Engineer: The target is bacterial SsrA-binding protein: MKTLISNKRILREYGLAEKYEAGIKLLGLEVKALKEGKGNLKGSIVKIADKKILLIGFNIPPYSRAADKNYQPTRSRILLLNKREIKKLAGFLSQKGYSAFPLRIYLKNNLIKVELGVGRKLKKYEKKREAKERQEEKDLQMCYNSSQLG

The starting nanobody, numbered sequentially along its chain, is: QVQLVETGGGLVQAGGSLRLSCAASGRGLFMFNIAWFRQAPGTEREFVALIKTPLTTEYADSVKGRFVISRDNDKNMAYLQMNSLKSEDTAIYYCGAVRGYSRGNLRDPDSYAYWGQGTQVTVSS

Analyst: All structures and binding effects here are computational predictions, not experimental measurements.

Engineer: What does p.Pro54Ala do in the binder's CDR2?

Analyst: It is expected to enhance affinity and becomes the baseline. Proline lies against target Lys88, Gly91 and Phe92, while alanine touches only Phe92. Binder Thr53 gains contact with target Ala17, although binder Arg99 loses its hydrogen bond to the backbone of target Leu16. Removing the rigid ring may let the loop settle better.

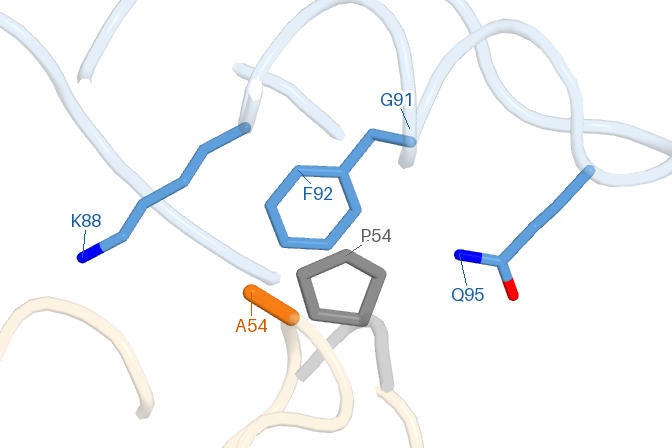
The p.Pro54Ala site, with the old side chain gray, the new one orange, and target Lys88, Gly91, Phe92 and Gln95 blue. Only one of the repeated predictions is pictured each time, with dashes for its possible hydrogen bonds; the description keeps to bonds found in a majority of the models.

Engineer: And p.Thr53Ile, next door?

Analyst: That design is far inferior by the score. Threonine hydrogen-bonds to the backbone of target Ala17 and rests against Ala17 and Phe92. With isoleucine, no reliable binding arrangement emerges. Both side chains are branched, but isoleucine is larger and lacks the hydroxyl, either of which could matter.

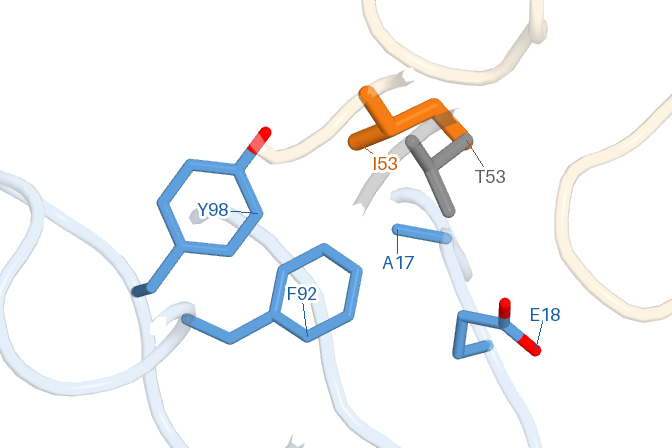
Mutation p.Thr53Ile beside target Ala17, Glu18, Phe92 and Tyr98.

Engineer: How does p.Phe30Tyr fare in CDR1?

Analyst: Predicted affinity is about unchanged, so phenylalanine stays. Both rings contact target Gly15 and Arg120. Tyrosine adds a hydrogen bond to the Arg120 backbone, which may only repay the cost of taking its hydroxyl out of water.

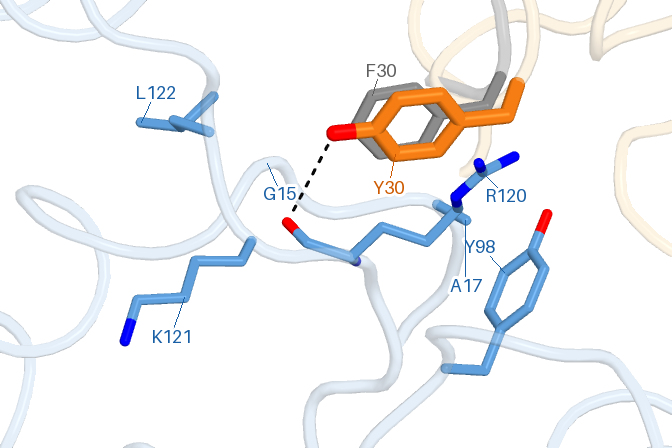
Mutation p.Phe30Tyr with target Gly15, Tyr98 and Arg120.

Engineer: What about p.Ala54Tyr in CDR2?

Analyst: By the score, it is inferior to the baseline. Tyrosine keeps the contact with target Phe92 and adds packing and a hydrogen bond to Lys88, while binder Arg99 regains its bond to target Leu16. However, binder Thr53 loses its hold on target Ala17, and binder Arg103 loses its salt bridge to target Glu18. The large ring may shift the binder against that strand.

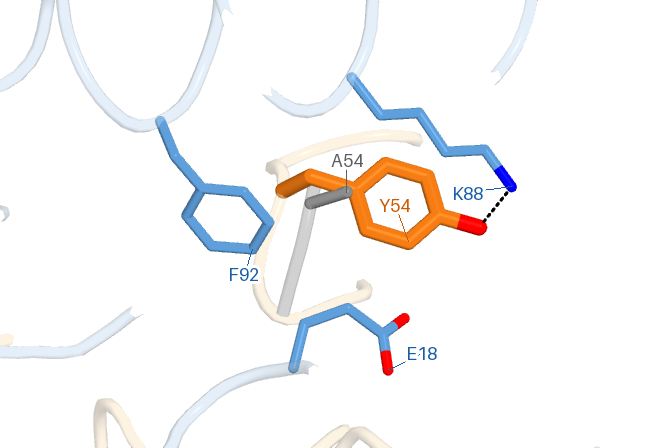
Mutation p.Ala54Tyr with target Glu18, Lys88 and Phe92.

Engineer: What happens with p.Gly28Asn in CDR1?

Analyst: It is expected to reduce affinity. Glycine only grazes target Glu126, whereas asparagine hydrogen-bonds to the Glu126 backbone, Arg129 and Glu130, and nearby binder residues gain packing. These contacts do not explain the result. The loop may need glycine's backbone freedom.

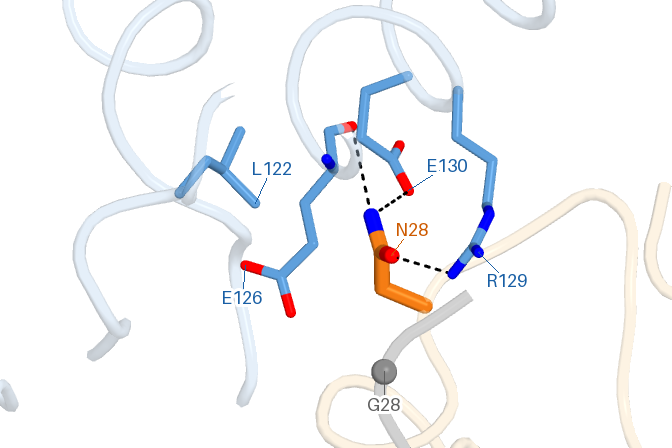
Mutation p.Gly28Asn near target Leu122, Glu126, Arg129 and Glu130.

Engineer: And p.Arg27Leu, in the same loop?

Analyst: This design is superior by the score, so the baseline now carries p.Arg27Leu/p.Pro54Ala. Arginine forms salt bridges with target Glu130 and Glu133; leucine instead lies along helical Glu126, Arg129 and Glu130. Charged side chains have nonpolar stems, and covering them may be worth more here than pairing charges.

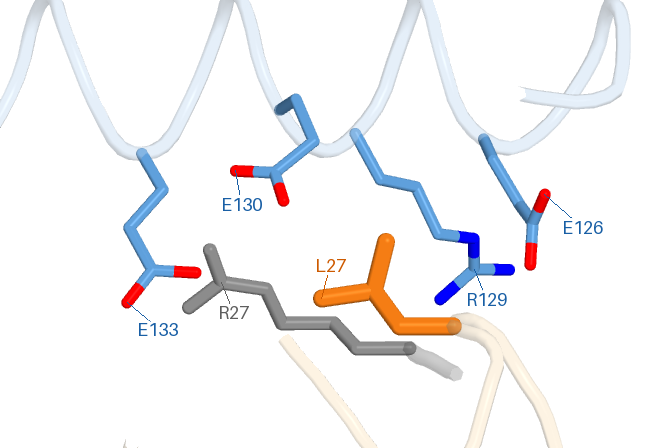
Mutation p.Arg27Leu beside target Glu126, Arg129, Glu130 and Glu133.

Engineer: What does p.Met31Phe do in CDR1?

Analyst: It is expected to reduce affinity sharply. Methionine fits against target Gly15, Leu16 and Leu122. Phenylalanine also reaches Ala17 and Arg120, but binder Leu27 loses target Arg129, binder Gly28 loses its backbone hydrogen bond to target Glu126, and binder Phe30 loses target Gly15. The rigid ring seems to displace its neighbors.

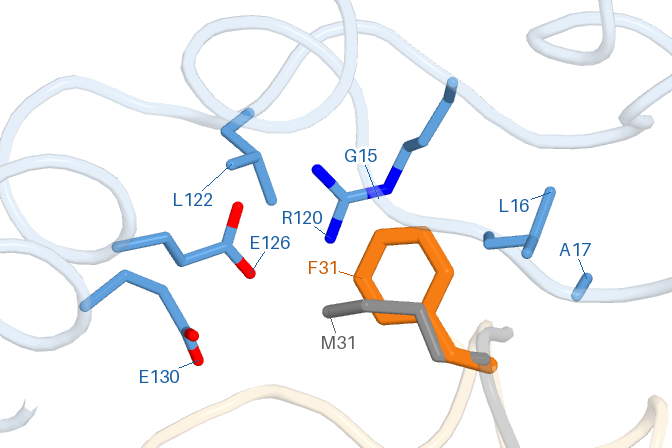
Mutation p.Met31Phe among target Gly15, Leu16, Ala17, Arg120 and Leu122.

Engineer: How about p.Arg99Ile in CDR3?

Analyst: The result is far inferior by the score. In this baseline, binder Arg99 forms salt bridges with target Glu130 and Glu133. Isoleucine makes no lasting contact, and binder Leu27 and Gly28 lose their contacts with target Glu126. This acidic patch probably needs arginine's reach and positive charge.

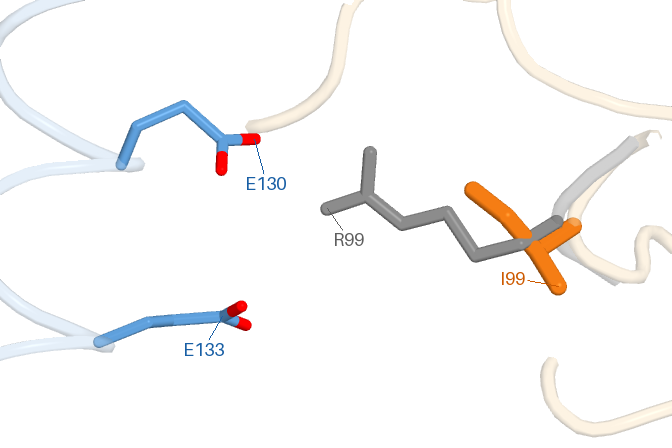
Mutation p.Arg99Ile with target Glu130 and Glu133.

Engineer: What comes of p.Phe30Trp in CDR1?

Analyst: It is comparable by the score, and the baseline stays. Tryptophan keeps phenylalanine's contacts with target Gly15, Tyr98, Gly119 and Arg120 and adds Leu16 and Ala17. Meanwhile, binder Met31 loses target Leu16, and binder Asp74 loses its salt bridge to target Arg120. The gains and losses may cancel.

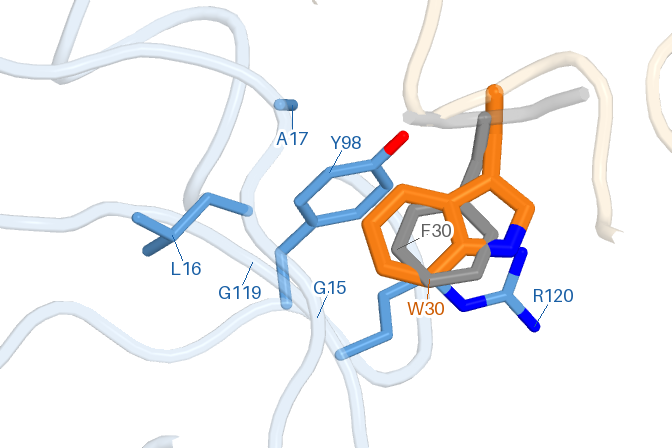
Mutation p.Phe30Trp among target Gly15, Leu16, Ala17, Tyr98, Gly119 and Arg120.

Engineer: And p.Met31Asn, one position along?

Analyst: A large reduction in affinity is expected. Methionine's packing against target Gly15, Leu16 and Leu122 gives way to an uncertain placement of the binder. Short, polar asparagine probably suits this nonpolar patch poorly.

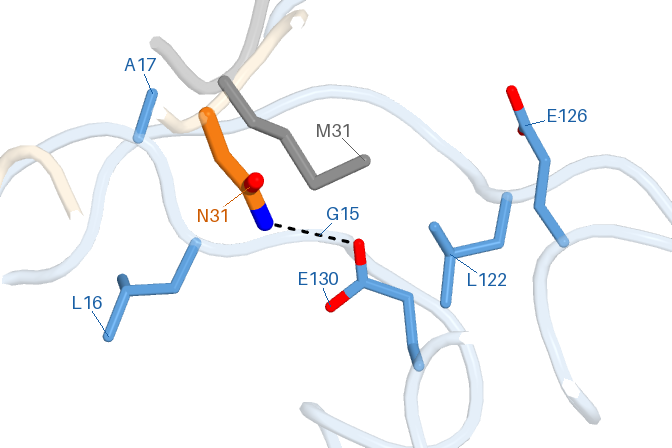
Mutation p.Met31Asn near target Gly15, Leu16 and Leu122.

Engineer: What about p.Met31Tyr at that position?

Analyst: By the score, it is far inferior. There is no dependable model of the complex to compare with methionine's contacts. Taken with phenylalanine and asparagine, it suggests that the patch favors a side chain that is both flexible and nonpolar.

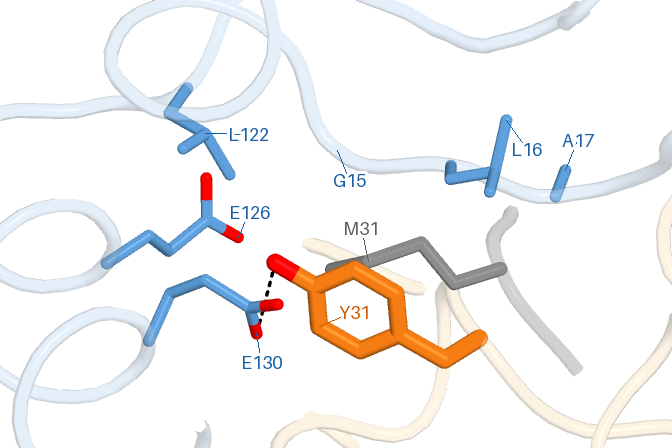
Mutation p.Met31Tyr beside target Gly15, Leu16 and Leu122.

Engineer: How does p.Phe30Leu in CDR1 compare with the baseline?

Analyst: It is expected to reduce affinity greatly. Phenylalanine spans target Gly15, Tyr98, Gly119 and Arg120, while the leucine design cannot be placed with confidence. Since tyrosine and tryptophan are tolerated, this surface seems to need a broad, flat ring, which can lie close over glycines.

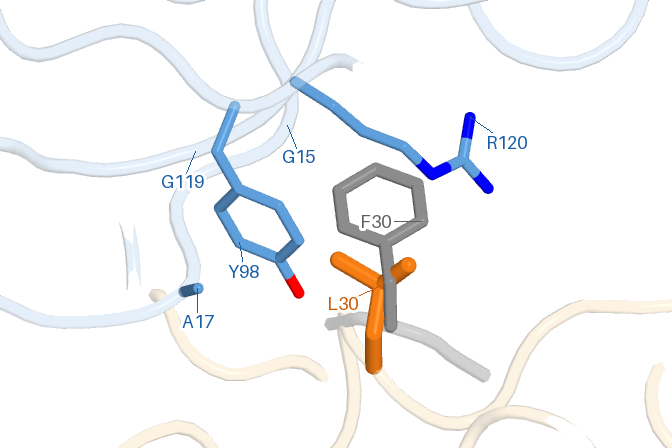
Mutation p.Phe30Leu with target Gly15, Tyr98, Gly119 and Arg120.

Engineer: What is the effect of p.Gly100Met in CDR3?

Analyst: That design is markedly inferior by the score. Glycine just brushes target Ala17 and Glu18, whereas methionine lies along the strand from Leu16 to Lys19. Binder Met31 and Tyr101 both lose target Leu16, and Tyr101 also loses target Lys19. The added side chain may compete for surface they already cover.

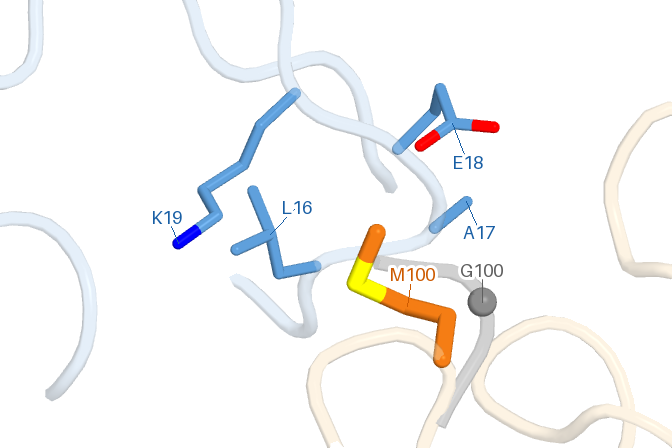
Mutation p.Gly100Met beside target Leu16, Ala17, Glu18 and Lys19.

Engineer: And p.Thr53Leu in CDR2?

Analyst: Expected affinity is greatly reduced. Threonine bonds to the backbone of target Ala17 and touches Phe92, but leucine yields no trustworthy complex. As with isoleucine, the likely problem is extra bulk, the missing hydroxyl, or both.

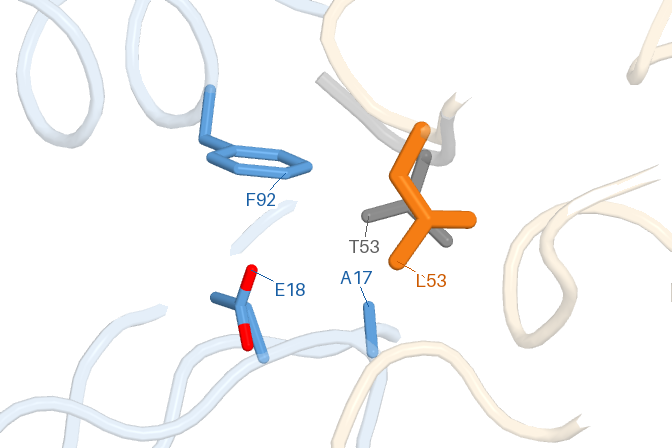
Mutation p.Thr53Leu near target Ala17, Glu18 and Phe92.

Engineer: What does p.Ala54Pro do, restoring the original CDR2 residue?

Analyst: It is far inferior by the score, so alanine stays. Proline touches target Lys88 as well as Phe92, but binder Thr53 loses its packing against target Ala17. This mirrors the earlier swap and suggests that position 54 influences how Thr53 sits. The effect is larger now, with binder Leu27 present, and the contacts do not show why.

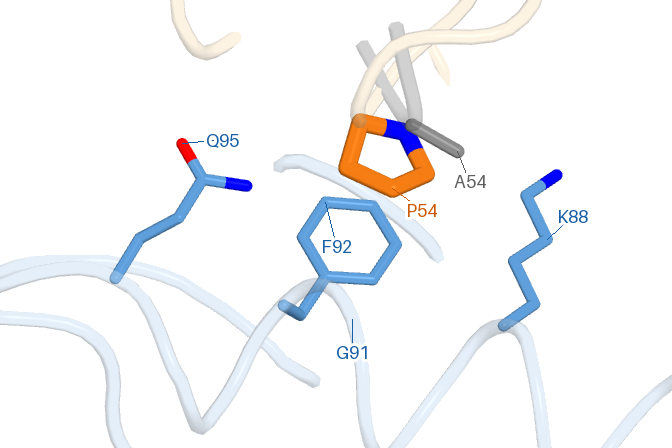
Mutation p.Ala54Pro with target Lys88, Gly91, Phe92 and Gln95.

Engineer: Which design is best overall?

Analyst: The one carrying p.Arg27Leu/p.Pro54Ala is far superior to the start by the score, and its interface is confidently predicted. Its sequence is: QVQLVETGGGLVQAGGSLRLSCAASGLGLFMFNIAWFRQAPGTEREFVALIKTALTTEYADSVKGRFVISRDNDKNMAYLQMNSLKSEDTAIYYCGAVRGYSRGNLRDPDSYAYWGQGTQVTVSS

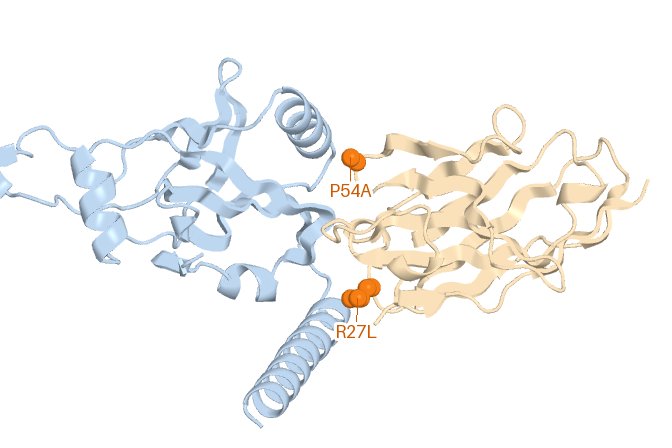
The whole final complex, with the target pale blue, the binder pale orange, and the side chains from p.Arg27Leu/p.Pro54Ala as orange spheres.

Engineer: What does this target want from a binder?

Analyst: Along the target's strands, the predictions favor an aromatic ring at binder position 30, flexible, nonpolar methionine at 31, and small, hydrogen-bonding threonine at 53, with alanine at 54 against target Phe92. At the acidic helix, they favor leucine at binder position 27 for packing and arginine at 99 for charge pairing. Binder Asp74 and Arg103 add salt bridges to target Arg120 and Glu18, respectively, and binder Tyr101 covers target Leu16, Glu18 and Lys19, though no mutation tests those positions.

The predictions disfavor proline or tyrosine at binder position 54, larger aliphatic residues at 53, leucine at 30, rings or asparagine at 31, and isoleucine at 99. They also favor keeping glycine at 28 and 100. Extra contacts alone are a poor guide, especially when a new side chain gains them at its neighbors' expense.